Designing a minibinder against Gilliamella filamentous hemagglutinin

The target was filamentous hemagglutinin from Gilliamella, possibly a single domain of it.

Target sequence: MGLSDECPGIKGNIARQEAVFPNNSWGALDDASKTAFDSSKNSVDIWIPKDKHMVGTTATRSAQFNTNNVSEIRNIVKEALKSPNAIFLPNNIEGSFRVVVDMGRAIGTKGQTSIRLIIGNDGKIWNAFPVNSR

Starting binder sequence: QSFADSLSPEEAARYAEEDAAELERELGDPPGARRLARRVYSTVAAYRRRGATPAIVREMRRYVSVLNDILGHNQ

Co-folded model of the target and the binder:
Amino acid sequence: MGLSDECPGIKGNIARQEAVFPNNSWGALDDASKTAFDSSKNSVDIWIPKDKHMVGTTATRSAQFNTNNVSEIRNIVKEALKSPNAIFLPNNIEGSFRVVVDMGRAIGTKGQTSIRLIIGNDGKIWNAFPVNSR
Amino acid sequence: QSFADSLSPEEAARYAEEDAAELERELGDPPGARRLARRVYSTVAAYRRRGATPAIVREMRRYVSVLNDILGHNQ
Repeated sequence: MGLSDECPGIKGNIARQEAVFPNNSWGALDDASKTAFDSSKNSVDIWIPKDKHMVGTTATRSAQFNTNNVSEIRNIVKEALKSPNAIFLPNNIEGSFRVVVDMGRAIGTKGQTSIRLIIGNDGKIWNAFPVNSR
Repeated sequence: QSFADSLSPEEAARYAEEDAAELERELGDPPGARRLARRVYSTVAAYRRRGATPAIVREMRRYVSVLNDILGHNQ
């Protein structure tokens, strides 16, 4: 597979899967992503979950947490960020990565038991929502 | 993804365009979000000009799948 098809800005975010290595663990993150992940732990109390991911909204296509209480959602995210079982995956937008944690219980309105976080390399939590799989 | 795979050409165009617009509203901070949205709009525009070729429809469905994952839509 040649590098010529991996140029950013053409089909890069769709046709290319960076970090498709089988190691989806902490050790697979580069140093900047590790720093961003650690920094994200300090921003949860000022992070605002997107309304579309809260139960009771009209966003019918969106995955939704079982609660519309911001503090409860922040607590789920804090729990996820502390989990020893977090899986780190590439995201389809350069400058970000995914953190997926099996929470061991239903946290979403459609029975989802895992959370996916989208974390930017700047340490911001770009999004958080329930998922059924990674 | 099974949702995107079942879409008609017109549905794929509408969802891809709506989801790209949602991406721009929500994720303007992540690098590459604007570039991805522009690619989606270009493909939808091609669909609207030339109609439903297999390649264009496949690409629109792929964009819907990718955008669902980024935006946190149900699958």

All structures and outcomes here came from a prediction model, and real binding may differ.

The first round applied Arg35Glu + Leu71Met to the starting binder, which served as the baseline. Arg35 had formed a salt bridge with target Glu94, and the backbone of Leu71 had hydrogen-bonded to target Lys52 and His53. The variant ranked worse and was dropped. Met71 kept the backbone bonds, but the binder moved and Glu35 only grazed target Pro8. Reversing the charge that had paired with Glu94 was a plausible cause, though the methionine could have contributed.

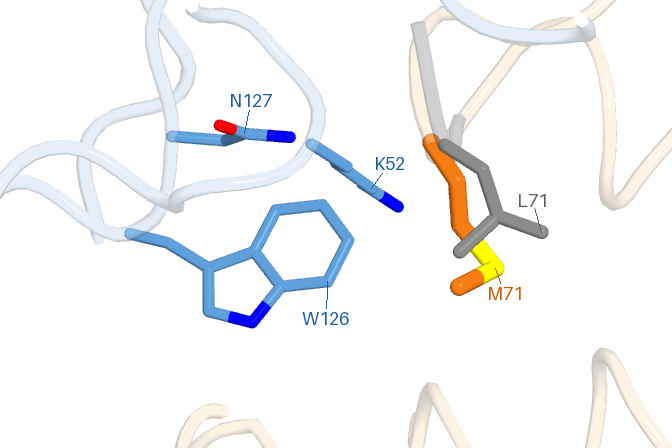
Leu71Met beside target Lys52, Trp126 and Asn127, with the old side chain gray, the new one orange and target residues blue. In every panel, a dashed line is a polar contact in that particular model; the text counts only contacts that most of the models share.

Round 2 tried Arg62Leu in the binder's fourth helix, where the arginine had no lasting contact with the target. The ranking was about the same, so the baseline stayed. Leu62 rested against target Ile10 and Ile14, a reasonable hydrophobic match that brought no evident gain.

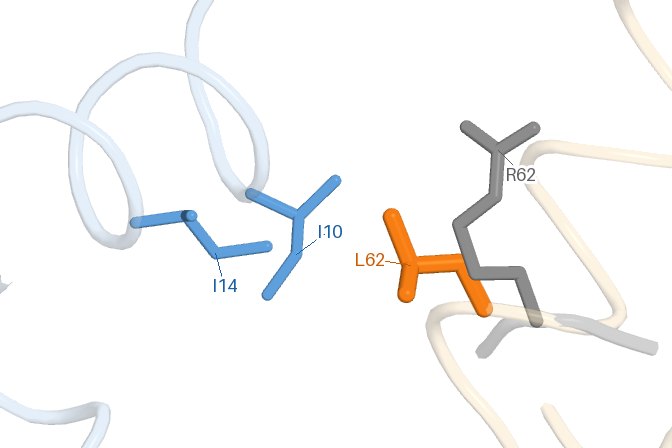
Arg62Leu with target Ile10 and Ile14.

In round 3, Ile70Gly removed a fourth-helix side chain that had nestled against target Asn92 and Ile93. This design ranked far worse. Glycine only brushed that surface, the binder shifted, and its Asn74 lost contacts with target Ser62, Lys110 and Gln112. The isoleucine probably helped seat the end of the helix, and glycine's flexibility may also have loosened the helix itself.

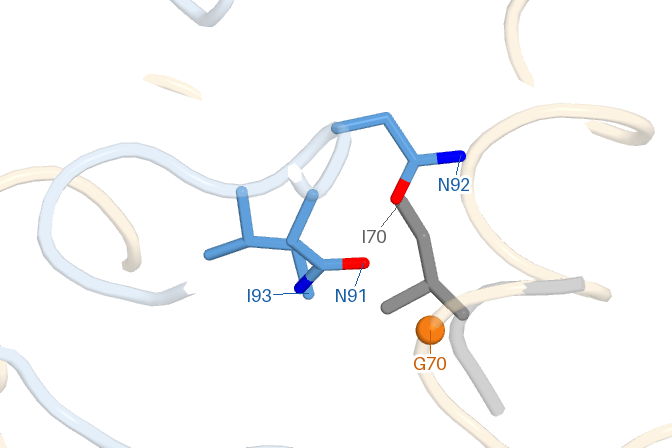
Ile70Gly with target Asn91, Asn92 and Ile93.

Round 4 combined Glu22Arg + His73Lys. Glu22, in the second helix, had a salt bridge to target Lys52, while His73, in the C-terminal tail, lay against target Arg61 and hydrogen-bonded to it. The pair ranked far worse. Arg22 found no steady partner, and Lys73 put a positive charge close to Arg61. Both mutations made the binder more positive opposite a basic surface, so repulsion was a likely cause, though their shares could not be separated.

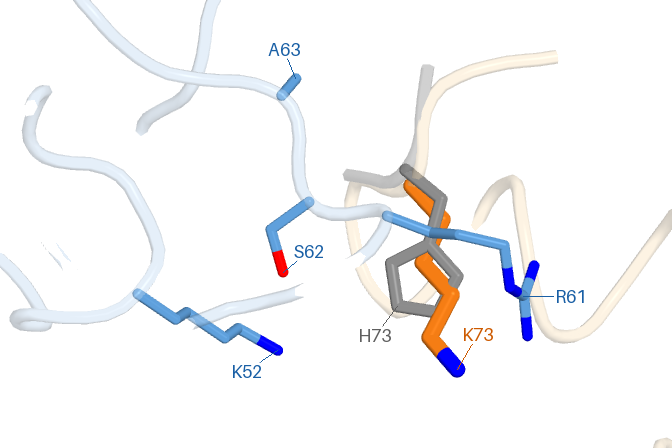
His73Lys with target Lys52, Arg61, Ser62 and Ala63.

Glu26Trp + Ile70Tyr followed in round 5. Binder Glu26 had leaned on target Lys50 and formed a salt bridge with Lys52, and Ile70 had sat against target Asn92 and Ile93. The result ranked far worse. The model could not place this binder with confidence, leaving no new contacts to interpret. The large rings may not have fitted, and an acid was lost too.

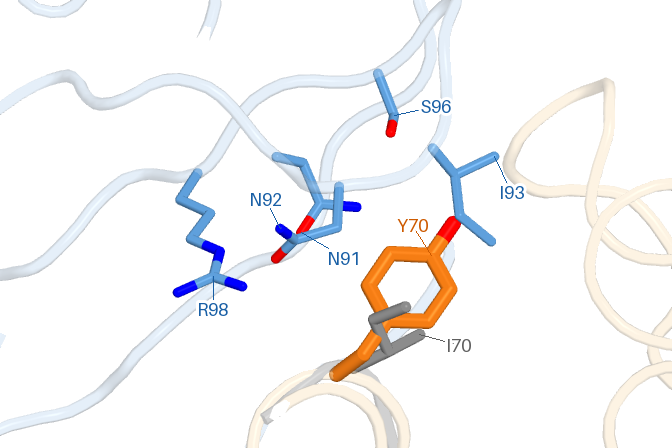
Ile70Tyr, laid onto the baseline's pose, with target Asn91, Asn92, Ile93, Ser96 and Arg98.

Round 6 returned to the binder's unpartnered Arg62 with Arg62Met. The ranking hardly moved, and the mutation was not kept. Met62 touched target Ile14, while the tail traded some contacts for others. As with leucine, reaching this hydrophobic patch seemed to add little.

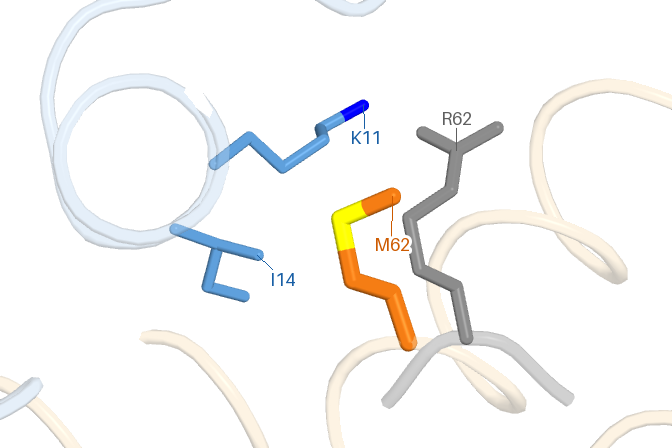
Arg62Met with target Lys11 and Ile14.

Arg39Leu, in round 7, replaced a third-helix arginine that also lacked a steady target partner. It ranked level with the baseline, which remained in place. Leu39 just skimmed target Gly9, although the binder shifted and its tail rearranged. Position 39 appeared to be peripheral.

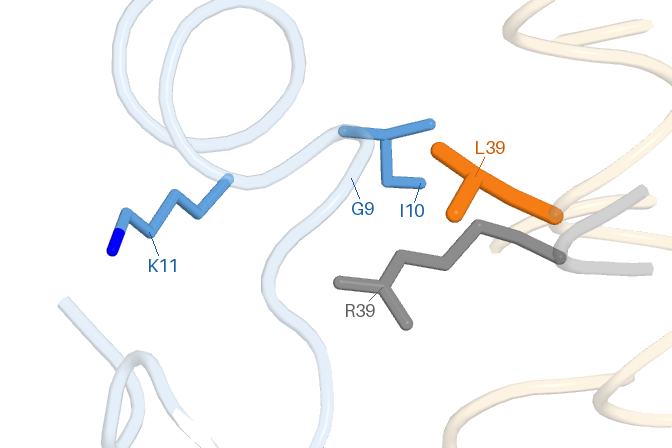
Arg39Leu with target Gly9, Ile10 and Lys11.

Round 8 introduced Gly72Met just beyond the fourth helix, where the glycine had made a backbone-to-backbone hydrogen bond with target Ala63. The variant ranked far worse, and no reliable binding arrangement emerged. Glycine permits close approach and backbone angles that other residues resist, and either property may have been needed here.

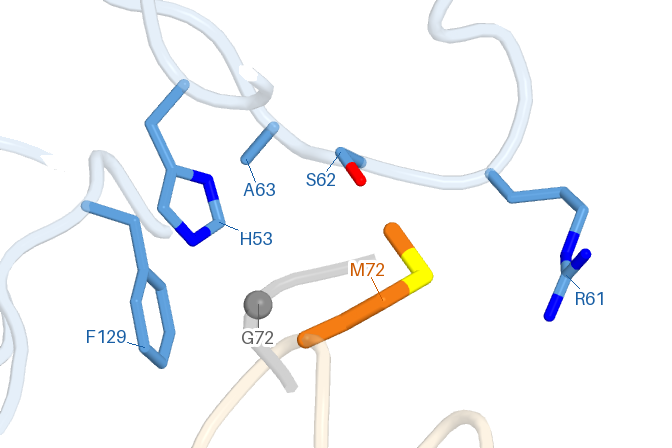
Gly72Met with target His53, Arg61, Ser62, Ala63 and Phe129.

Round 9 made the single mutation Leu71Lys, at the binder residue whose backbone bonded to target Lys52 and His53. It ranked worse. Those bonds survived, but the new amine sat near the positive charge of Lys52. Repulsion was the likely cost, perhaps along with the loss of leucine's shape.

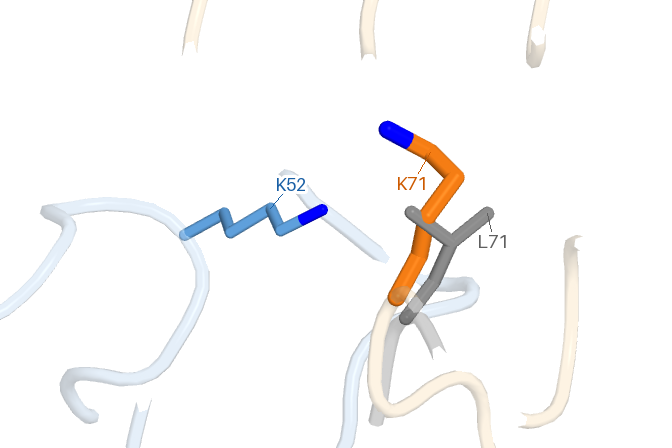
Leu71Lys with target Lys52.

In round 10 the mutations were Leu23His + Gly32Ala. Leu23, in the second helix, had pressed against target Ile93, which Gly32 in the third helix only brushed. Together they ranked far worse. The binder moved, with His23 still against Ile93 and Ala32 grazing target Cys7. The contacts gave no clear explanation, though a polar ring may have suited Ile93 poorly, or the added methyl may have disturbed the fold.

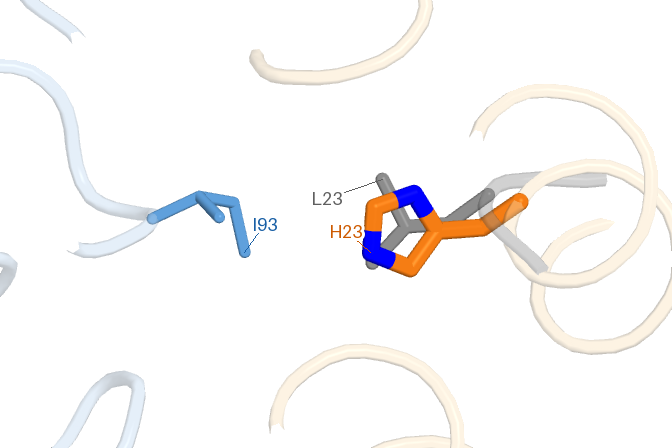
Leu23His with target Ile93.

Round 11 paired Leu27Gln + Asp69Tyr. Leu27, in the second helix, had lightly touched target Trp126, and the backbone of Asp69, in the fourth, had hydrogen-bonded to target Arg116. This combination ranked far worse. In a shifted arrangement, Gln27 skimmed target Lys50 and Tyr69 lay against target Arg98 and Arg116. The binder had given up both a hydrophobic side chain near a tryptophan and an acid near arginines, and either could have mattered.

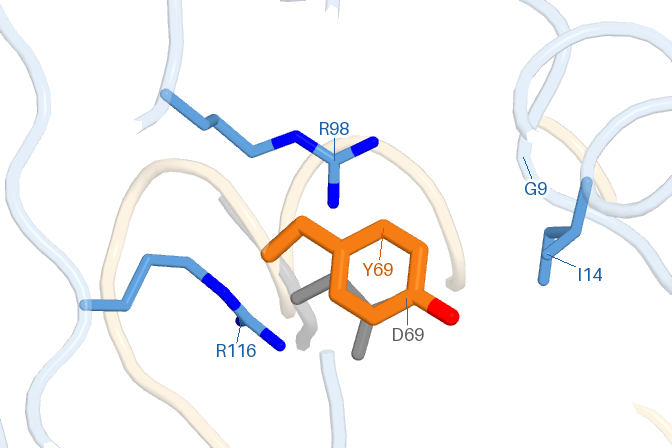
Asp69Tyr with target Gly9, Ile14, Arg98 and Arg116.

Val64Ser + Leu71Arg came in round 12. Binder Val64 had made only glancing contact with target Arg61, and Leu71 supplied the backbone bonds to target Lys52 and His53. The design ranked far worse and could not be docked with confidence. A positive charge at position 71 may again have been unwelcome, but serine could also have weakened the fourth helix.

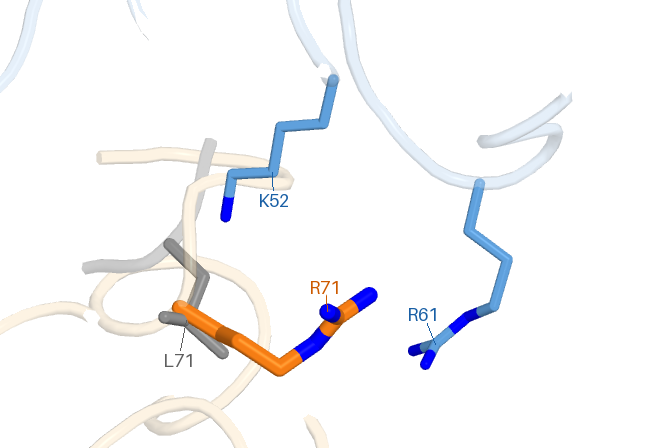
Leu71Arg, laid onto the baseline's pose, with target Lys52 and Arg61.

Round 13 tested Glu26Met + Arg35Val, replacing the binder's salt-bridge partners for target Lys52 and Glu94, respectively. The variant ranked worse. The binder shifted, Met26 lay along target Lys50 and Lys52, and Val35 made no lasting contact. Nonpolar contact apparently did not compensate for the lost charge pairs, although neither mutation could be blamed alone.

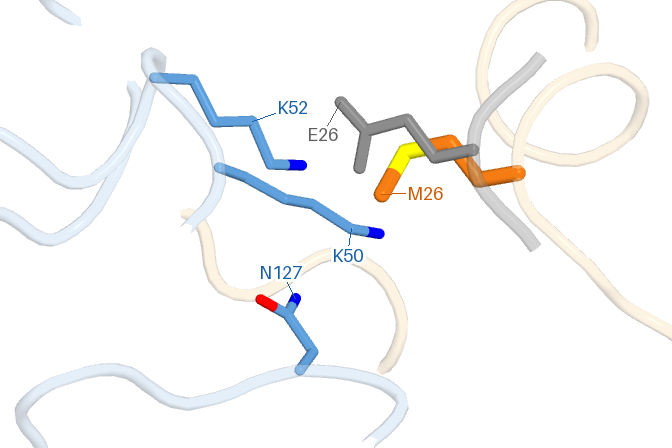
Glu26Met with target Lys50, Lys52 and Asn127.

Round 14 brought Tyr63Phe + Asn74Pro. Binder Tyr63 had no steady target contact. Asn74, in the tail, had hydrogen-bonded to target Gln112 and the backbones of Arg61 and Ser62, and rested against Ala63 and Lys110. The pair ranked far worse. Phe63 stayed clear of the target, while Pro74 touched target Ser62 and Ala63 without any of those bonds. Proline lacks both a backbone NH and a polar side chain, making it the likelier cause.

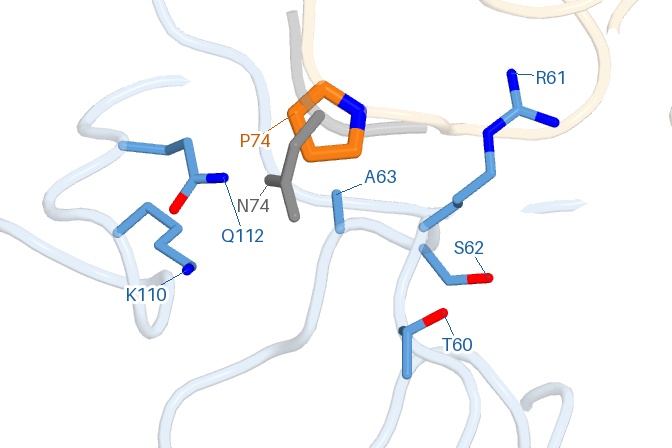
Asn74Pro with target Thr60, Arg61, Ser62, Ala63, Lys110 and Gln112.

Round 15 examined Asp69Tyr alone, at the binder residue whose backbone bonded to target Arg116. It ranked worse, though less severely than with Leu27Gln. Tyr69 kept that bond and added packing and hydrogen bonds with target Arg98, Arg116 and Arg134, as the binder shifted. A richer set of contacts was therefore no guarantee of a better design. These arginines probably favored a small acid over a bulky neutral ring.

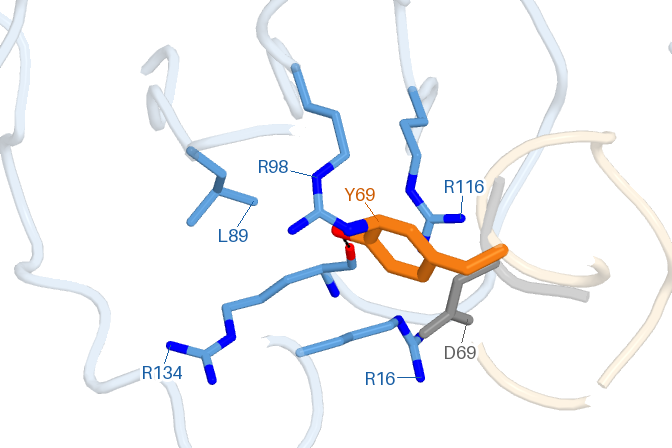
Asp69Tyr with target Arg16, Leu89, Arg98, Arg116 and Arg134.

Round 16 combined Val66Ile + Asn74Asp. Val66, in the fourth helix, had rested against target Asn92, and Asn74 had made its hydrogen bonds beside target Lys110. This variant ranked better and became the baseline. Ile66 still touched Asn92, although binder Ile70 no longer did. Asp74 lost the bond to target Ser62, kept those to Arg61 and Gln112, and formed a salt bridge with Lys110. Adding a complementary charge with little change of shape was a plausible source of the gain, but the larger isoleucine may have helped too.

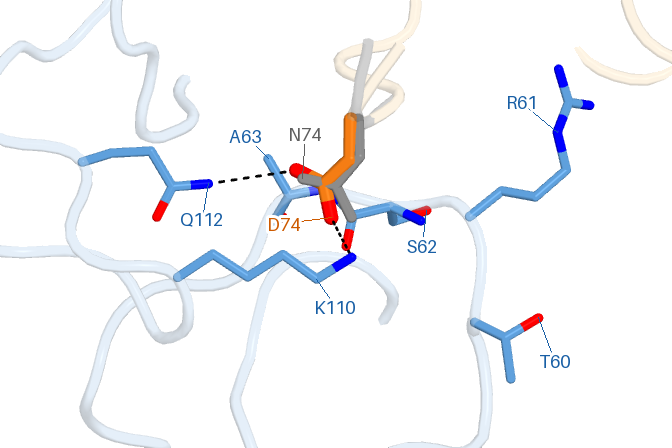
Asn74Asp with target Thr60, Arg61, Ser62, Ala63, Lys110 and Gln112.

Round 17 added Pro30Glu to this baseline, in the loop between the second and third helices, where the proline had lain against target Ile93 and Trp126. The design ranked better again and was carried forward. Glu30 kept the contact with Trp126, and binder Leu36 now reached Ile93. Glu30 also sat near the like charge of target Asp122, so its own contacts did not explain the gain. Removing proline's constraint may have let the neighboring helix settle more favorably.

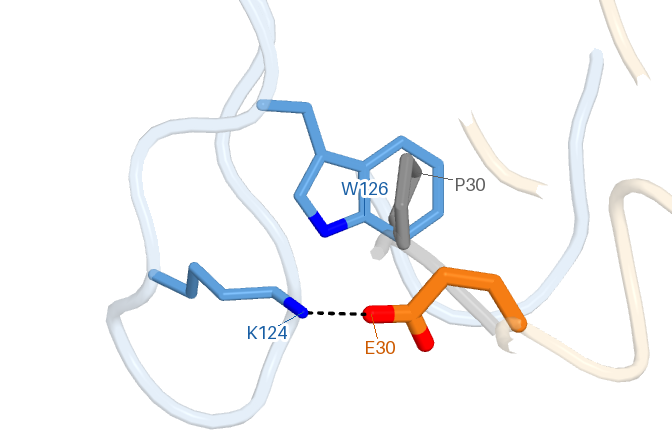
Pro30Glu, with the old binder laid onto the new pose, beside target Lys124 and Trp126.

In round 18, Glu22Tyr replaced a binder residue that formed a salt bridge with target Lys52. The ranking was essentially unchanged, and the mutation was not retained. Tyr22 had no steady contact, but binder Glu18 paired with target Arg61, and His73 moved its hydrogen bond from Arg61 to Lys52. The Glu22 bridge thus seemed dispensable, perhaps because other contacts compensated. This suggested that round 4 had suffered more from added positive charge or the loss of His73.

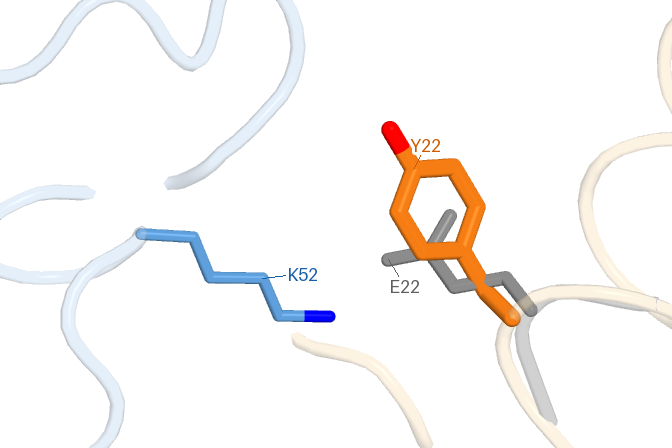
Glu22Tyr with target Lys52.

The best design overall was that of round 17, carrying Pro30Glu + Val66Ile + Asn74Asp. It ranked far better than the starting binder, and its interface was predicted with confidence.

Final binder sequence: QSFADSLSPEEAARYAEEDAAELERELGDEPGARRLARRVYSTVAAYRRRGATPAIVREMRRYVSILNDILGHDQ

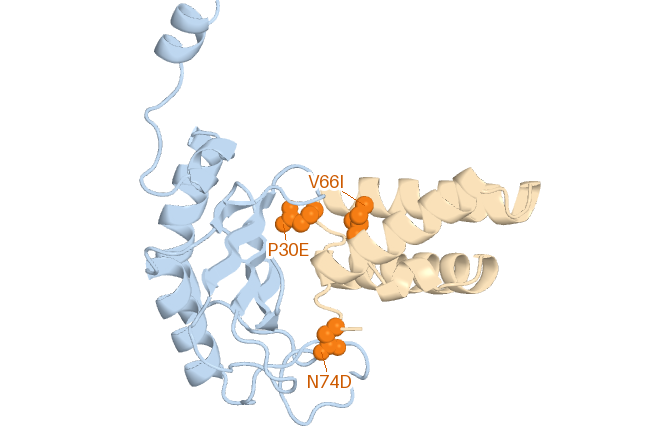
The final complex, with the target pale blue, the binder pale orange and side chains that differ from the start shown as orange spheres.

The predictions favored a binder that met this target's basic residues with acids. In the final model, binder Asp19 paired with target Arg61, Glu22 and Glu26 with Lys52, Asp69 with Arg98 and Arg116, and Asp74 with Lys110. Among these, a single mutation supported the acid at 69, whereas position 22 tolerated tyrosine. Binder Tyr15, Asn68 and His73 also surrounded target Arg61.

The end of the fourth helix and the tail appeared to carry much of the interface. There the model preferred isoleucine at 70 against target Ile93, leucine at 71, glycine at 72, and a residue at 74 able to hydrogen-bond through its backbone, with aspartate and Ile66 favored as a pair. Nearby, binder Ala33 and Leu36 covered Ile93, while Leu27 and Glu30 lay against target Trp126, with glutamate preferred to proline at 30.

The predictions argued against positive charge near target Lys52 and Arg61, removing the side chain at binder position 70, and adding bulk at 69 or 72. Combined mutations also cast doubt on proline at 74 and on replacing Arg35. Hydrophobic substitutions at binder positions 39 and 62 were tolerated but offered no predicted advantage.